The target is toxin YoeB from Candidatus Uhrbacteria bacterium.

Target sequence: MPPEILRITEKKHIIPYLEARQLMQQYEKVKAQLLSGDTFRTSFKELNPQNSGIWSFRINKQFRAHSIFNGNTLRVYKIDNHQ

Starting binder: QEEEEDRAEFRRIAANLRRILRRNPPESRAARGMLHFMIMAAEEAQQNPENYLGFGEDDDDEELFDNPAARRAVRELAELFRRVRRRQQRQ

Folding the sequences together gives this model.
Amino acid sequence: MPPEILRITEKKHIIPYLEARQLMQQYEKVKAQLLSGDTFRTSFKELNPQNSGIWSFRINKQFRAHSIFNGNTLRVYKIDNHQ
Amino acid sequence: QEEEEDRAEFRRIAANLRRILRRNPPESRAARGMLHFMIMAAEEAQQNPENYLGFGEDDDDEELFDNPAARRAVRELAELFRRVRRRQQRQ
Repeated sequence: MPPEILRITEKKHIIPYLEARQLMQQYEKVKAQLLSGDTFRTSFKELNPQNSGIWSFRINKQFRAHSIFNGNTLRVYKIDNHQ
Repeated sequence: QEEEEDRAEFRRIAANLRRILRRNPPESRAARGMLHFMIMAAEEAQQNPENYLGFGEDDDDEELFDNPAARRAVRELAELFRRVRRRQQRQ
């Protein structure tokens, strides 16, 4: 079971990346869902291999975020472009 | 060429990180996640360094590790990505 998500932070390059692609509104909505505990709508899951420590969540059909827990803080390290 | 040298450095760093994960895995969840992320970054950067150019912009990642070899690996990977960023900005 993952830790409860109490805060979400981003590495420095993440917000500029999202702004350049006009994803900020969708991203803020997804963060609010994660903070409310919704792991289903956001497709929040740990990536393989087992116990990798890297957690993925969906921003929209094309983009996902990769993140790592530090305590109850989830820190976003990469935005992944999947099609 | 310089790109071939970068690929070799990324490959060497990835192998070292995998060795650390196998032989002396970090105890904390955050350090394990960062180690896995670094392996992914070093391996993918051999072909597509552009996907990870934000690595090394924050200086706090090294603090997750107590193991000196892991701390050196963080510094090495950060320096390599900084070098790649500088080269791409001049092109």

All structures and binding effects described here were predicted by a model, and none is an experimental finding.

## Candidate 1: position 36

H36→N, in the binder's second helix, raised predicted affinity. Histidine had rested against target P49, S52 and I54 and hydrogen-bonded to the S52 backbone. Asparagine gave up P49 but kept the rest, suggesting that a compact amide fitted this spot more comfortably than a ring. This became the running best.

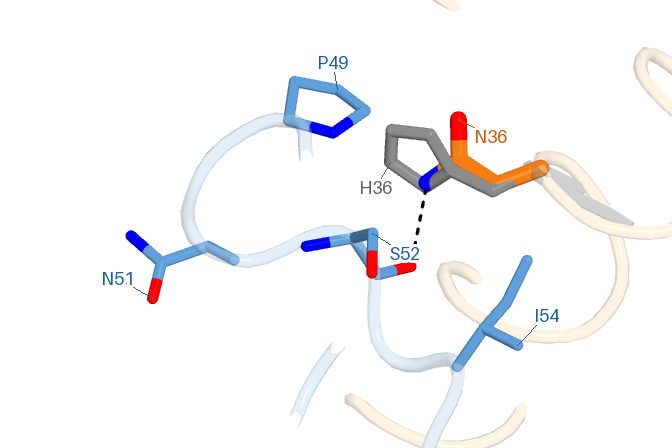
Binder edit H36→N near target P49, N51, S52 and I54, with the old side chain gray, the new one orange and target residues blue. In every panel, a dashed line is a polar contact in that particular model; the text goes by what most predictions agree on, which may be fewer bonds.

## Candidate 2: positions 40 and 61

With M40→F/D61→M, computed binding fell sharply. Binder M40 had only grazed target I54 and H66, while D61, in helix 4, had formed a salt bridge with target K11. The model could no longer place the binder reliably. Either the rigid ring or the lost charge could have been responsible.

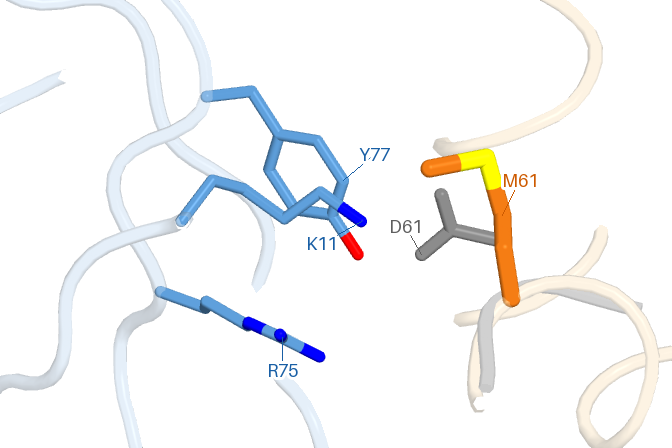
Binder edit D61→M laid onto the earlier pose, with target K11, R75 and Y77.

## Candidate 3: positions 52 and 54

Y52→A/G54→E, both in helix 3, came out behind in the prediction. Tyrosine had packed against and hydrogen-bonded to target K78, and alanine made no lasting contact. Binder E54 gained a backbone hydrogen bond with target H13, but binder D58 lost its bond to the target's K12 backbone. Removing the tyrosine was a plausible cost, though it was not tested alone.

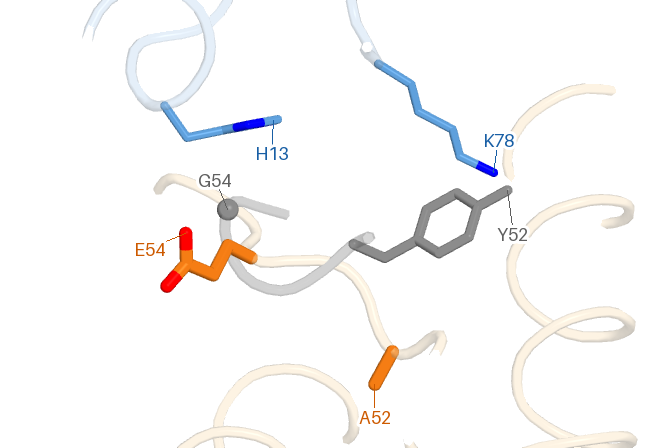
Binder edits Y52→A/G54→E beside target H13 and K78.

## Candidate 4: positions 34 and 37

M34→D/F37→Y was expected to be a weaker binder. Binder M34 had lain against target I68 and Y77, and F37 against target Y77 and K78. In a changed pose, the aspartate hydrogen-bonded to Y77 and paired with K78, while the tyrosine hydrogen-bonded to target H13. These polar contacts apparently did not make up for the disturbed hydrophobic packing.

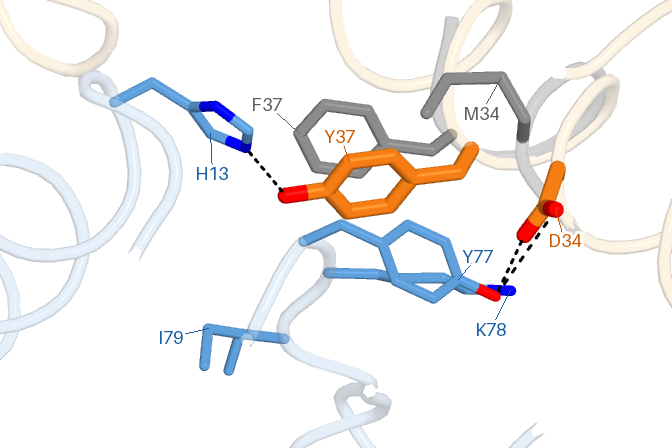
Binder edits M34→D/F37→Y with target H13, Y77 and K78, the old binder laid onto the new pose.

## Candidate 5: position 44

E44→D, in helix 2, lowered predicted affinity. Glutamate had formed a salt bridge with target K78, which aspartate scarcely reached. The charge was unchanged, so the shorter side chain was the likely cause.

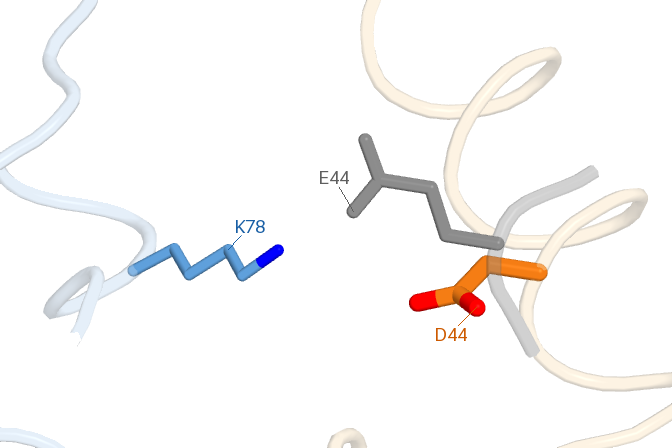
Binder edit E44→D next to target K78.

## Candidate 6: positions 57 and 58

Predicted binding was weaker with E57→N/D58→E, in the loop before helix 4. Position 57 moved closer to target K12 and gained a backbone hydrogen bond. Binder E58 kept the salt bridges to target K11 and R75, but lost aspartate's packing against K11 and its bond to the K12 backbone. The shorter acid may have fitted better here.

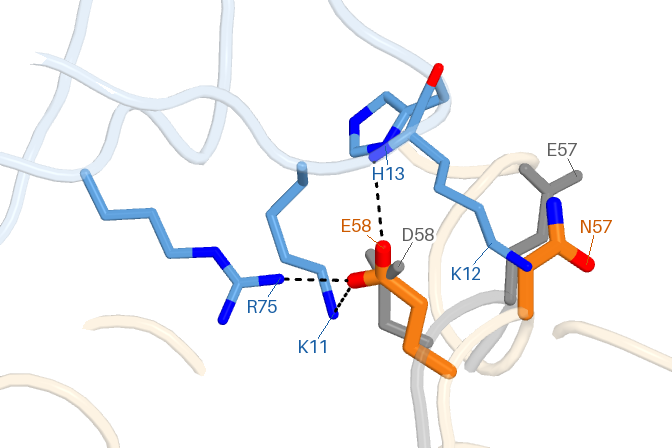
Binder edits E57→N/D58→E among target K11, K12, H13 and R75.

## Candidate 7: positions 40 and 60

M40→T/D60→E came out far behind in the prediction. Binder M40 had lightly touched the target, and D60 had paired with target R75. The variant had no dependable pose to compare. Threonine tends to suit helices poorly, and glutamate moves the charge outward, so either could have mattered.

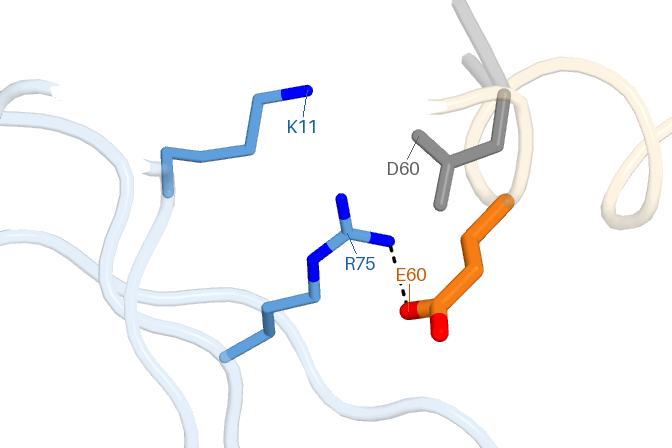
Binder edit D60→E near target K11 and R75.

## Candidate 8: positions 36 and 58

Computed binding dropped steeply with N36→H/D58→Q, and the binder's placement became uncertain. The first edit undid the earlier gain beside target S52. The second neutralized an acid that had bridged target K11 and R75. Since the starting design had docked with H36, the lost charge was the stronger suspect.

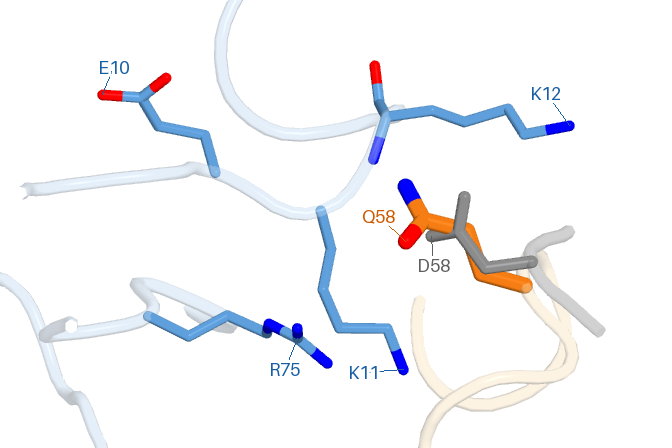
Binder edit D58→Q with target E10, K11, K12 and R75.

## Candidate 9: positions 30 and 51

A30→R/N51→F was expected to be a much weaker binder. Binder A30, in helix 2, had sat against target N70, while binder N51, in helix 3, had brushed target K78. No trustworthy complex emerged. Both replacements were bulkier, so crowding was possible at either site.

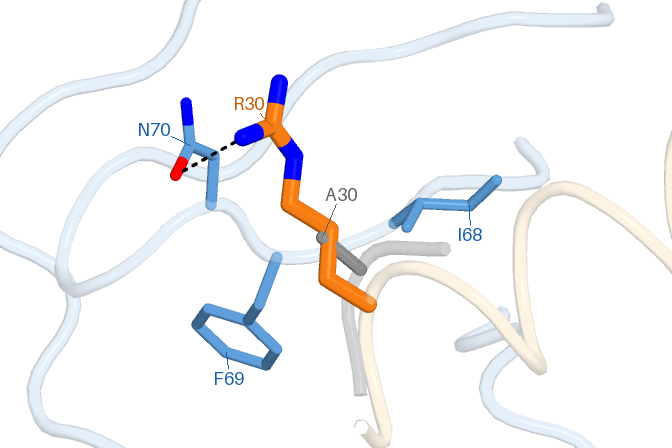
Binder edit A30→R beside target I68, F69 and N70.

## Candidate 10: positions 37 and 54

With F37→Y/G54→E, computed binding went up. Tyrosine kept phenylalanine's packing against target Y77 and K78, and glutamate settled against target H13, which glycine had hardly touched. Binder R29 picked up target F69, and binder N51 gained a backbone hydrogen bond with K78. Meanwhile, binder E44 and Y52 lost their polar bonds to that lysine.

Both edits had appeared in less favorable candidates, which shows how much accompanying edits can matter. The pair joined the running best.

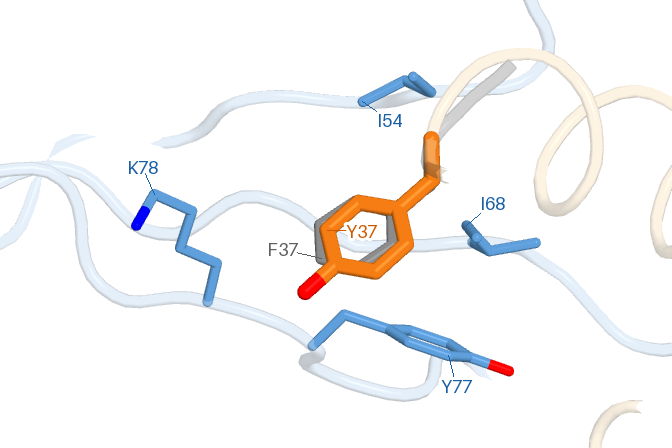
Binder edit F37→Y with target I54, I68, Y77 and K78.

## Candidate 11: positions 34 and 40

Predicted affinity was much lower for M34→L/M40→Y. Leucine lost methionine's contact with target Y77 and only skimmed target I68 and R75. Tyrosine at the previously peripheral position 40 now pressed against Y77 and target K78. Binder R29 left target P3 and F69, and binder N36 lost its packing against target S52, suggesting that helix 2 had been unseated.

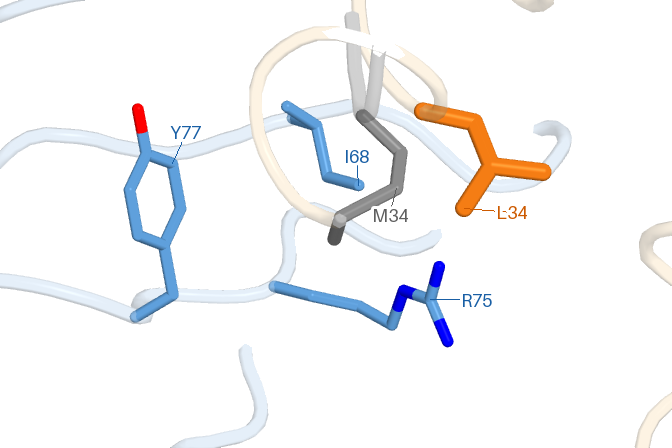
Binder edit M34→L near target I68, R75 and Y77.

## Candidate 12: positions 32 and 54

R32→K/E54→M weakened predicted binding greatly. Binder R32, in helix 2, had hydrogen-bonded to the backbone of target N51, whereas lysine merely rested against that residue. Methionine still touched target H13, as glutamate had. Binder N36 also lost target I54, and binder N51 lost its bond with target K78. Arginine's broad hydrogen-bonding tip may have mattered, but the edits could not be separated.

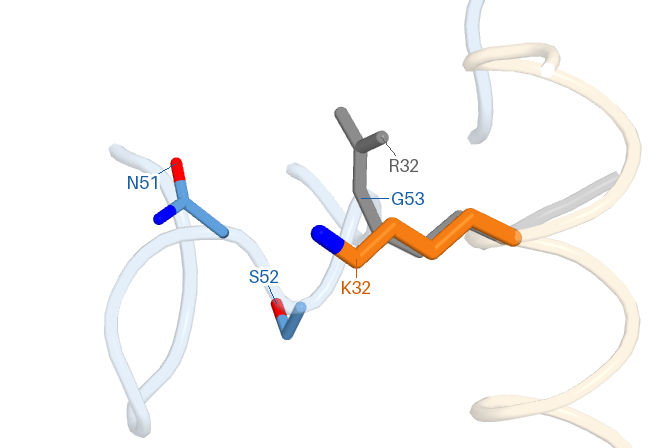
Binder edit R32→K alongside target N51, S52 and G53.

## Candidate 13: positions 37 and 60

For Y37→Q/D60→H, computed binding went down heavily, and the model found no convincing pose. The edits removed the ring lying against target Y77 and K78 and an acid now paired with target K11 and R75. Either loss could have explained the result.

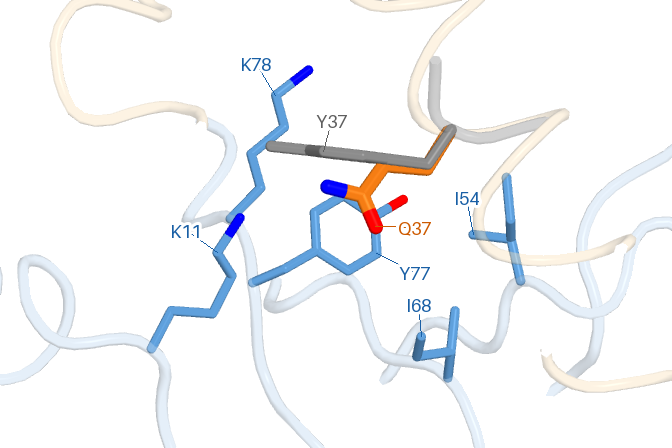
Binder edit Y37→Q with target K11, I54, I68, Y77 and K78.

## Candidate 14: positions 37 and 80

Y37→F/L80→V came out ahead in the prediction and became the running best. Phenylalanine packed against target Y77 and K78 just as tyrosine had, so the hydroxyl seemed dispensable. Binder position 80, in helix 5, made no steady target contact with either side chain. The contacts did not explain the gain.

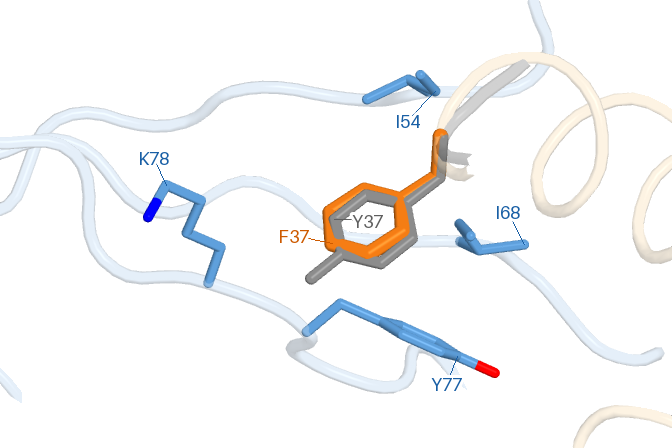
Binder edit Y37→F beside target I54, I68, Y77 and K78.

## Candidate 15: position 40

M40→Y alone made predicted binding far weaker. Methionine's faint contact with target I54 and H66 disappeared, and tyrosine formed no stable replacement. So small a contact change hardly explained the drop. Phenylalanine and threonine had also fared badly here in paired edits, so methionine's flexible, unbranched shape may have helped the helix sit properly.

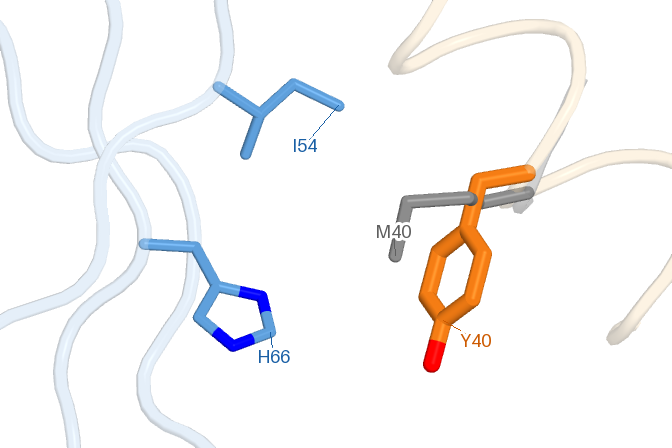
Binder edit M40→Y near target I54 and H66.

## Candidate 16: positions 15 and 51

A15→R/N51→D gave lower predicted affinity. Binder position 15, in helix 1, had no lasting target contact before or after. Binder D51 lost the backbone hydrogen bond with target K78 and barely reached it, despite their opposite charges. Binder E57 also lost its backbone bond with target K12.

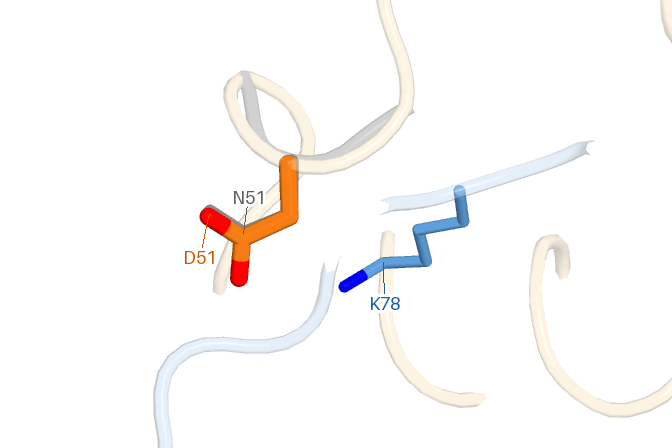
Binder edit N51→D next to target K78.

## Candidate 17: positions 51 and 74

N51→D/V74→L was expected to be a stronger binder. This time binder D51 kept the backbone bond with target K78, while position 74, in helix 5, remained off the interface. Binder E57 again lost its bond with target K12, but binder D58 gained a salt bridge to that lysine. Binder D61 added a salt bridge to target R75 and a hydrogen bond to target Y77.

Leucine may have adjusted the binder's internal packing and brought these acids closer, although neither edit was tested alone. Both entered the running best.

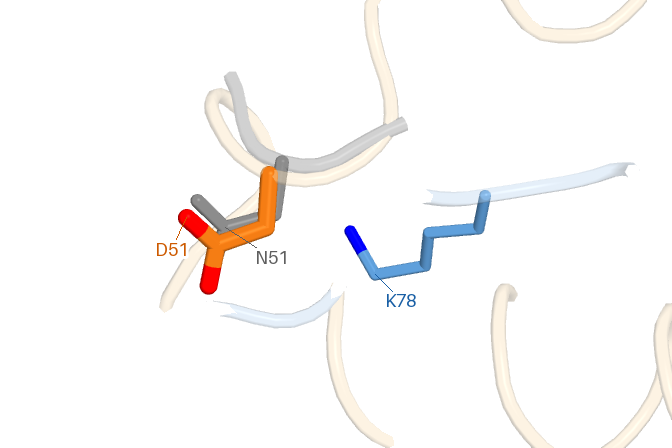
Binder edit N51→D facing target K78.

## Candidate 18: position 34

M34→L left predicted affinity essentially unchanged, and the running best kept methionine. Leucine held on to target Y77 but not I68. Binder R32 lost its packing against target N51, and binder D51 its bond with target K78. This tolerance suggested that M40→Y had caused most of the drop in candidate 11.

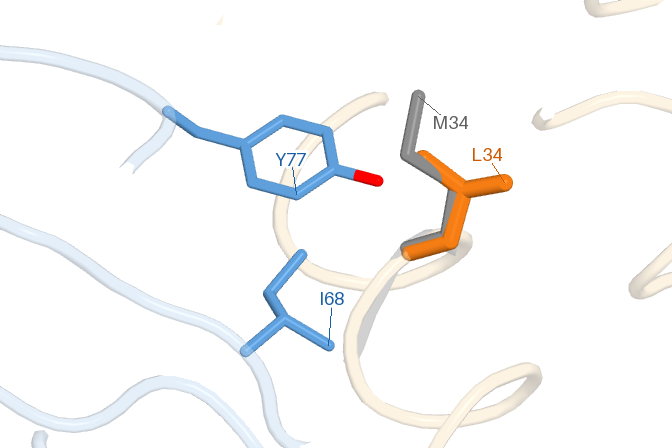
Binder edit M34→L with target I68 and Y77.

## Candidate 19: positions 54 and 60

With E54→G/D60→E, predicted binding was much weaker. Glycine gave up most of the contact with target H13, and binder E60 paired with target R75 but no longer with K11. Binder D58 lost its salt bridge to target K12, and binder D51 traded its bond with target K78 for simple packing. The return of binder E44's salt bridge to K78 evidently did not compensate.

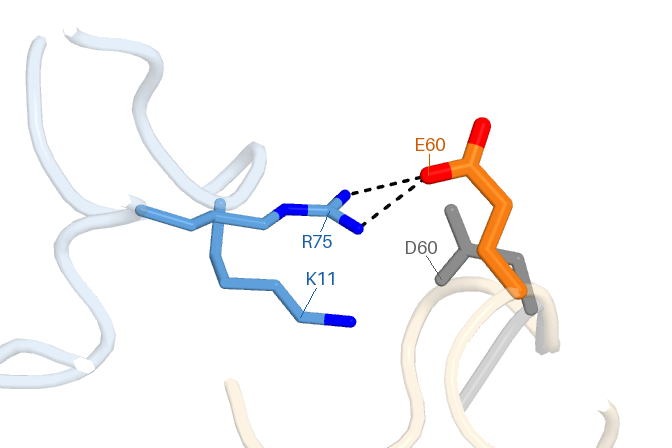
Binder edit D60→E beside target K11 and R75.

## The resulting design

Candidate 17 was the best overall, carrying H36→N/N51→D/G54→E/V74→L/L80→V. Its interface was modelled with confidence, and its predicted binding was far stronger than that of the starting design.

Final binder: QEEEEDRAEFRRIAANLRRILRRNPPESRAARGMLNFMIMAAEEAQQNPEDYLEFGEDDDDEELFDNPAARRALRELAEVFRRVRRRQQRQ

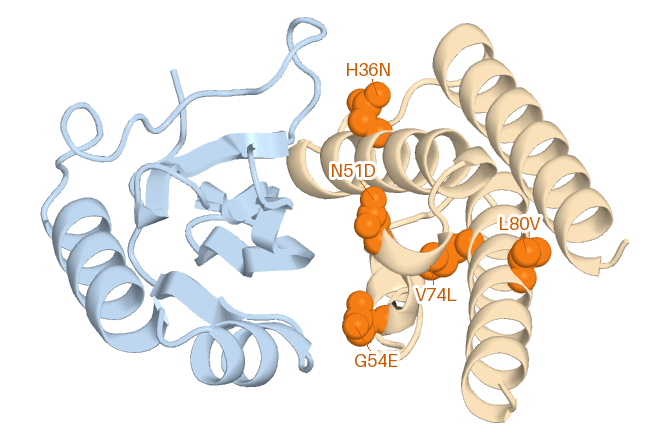
The final complex, with the target pale blue, the binder pale orange and side chains that differ from the start as orange spheres.

## What the predictions favor against YoeB

The predictions favored short acids at binder positions 58, 60 and 61, facing the positive patch of target K11, K12 and R75. Every candidate that neutralized or lengthened one fell behind, though always with a second edit present.

Along helix 2, they favored methionine or leucine at 34 against target Y77, and an aromatic ring at 37 against Y77 and K78. Asparagine at 36 suited the backbone of target S52, and the better designs kept arginine at 32 by target N51. Binder R29 and a small A30 covered target P3, F69 and N70. In helix 3, the best design placed D51 and Y52 against target K78, and E54 against target H13.

The predictions argued against tyrosine at 40 and shortening E44, even though neither original residue made a firm contact in the final complex. Less conclusively, they discouraged other replacements of M40, an acid at 34, bulky residues at 30 and 51, and removal of the ring at 37 or 52.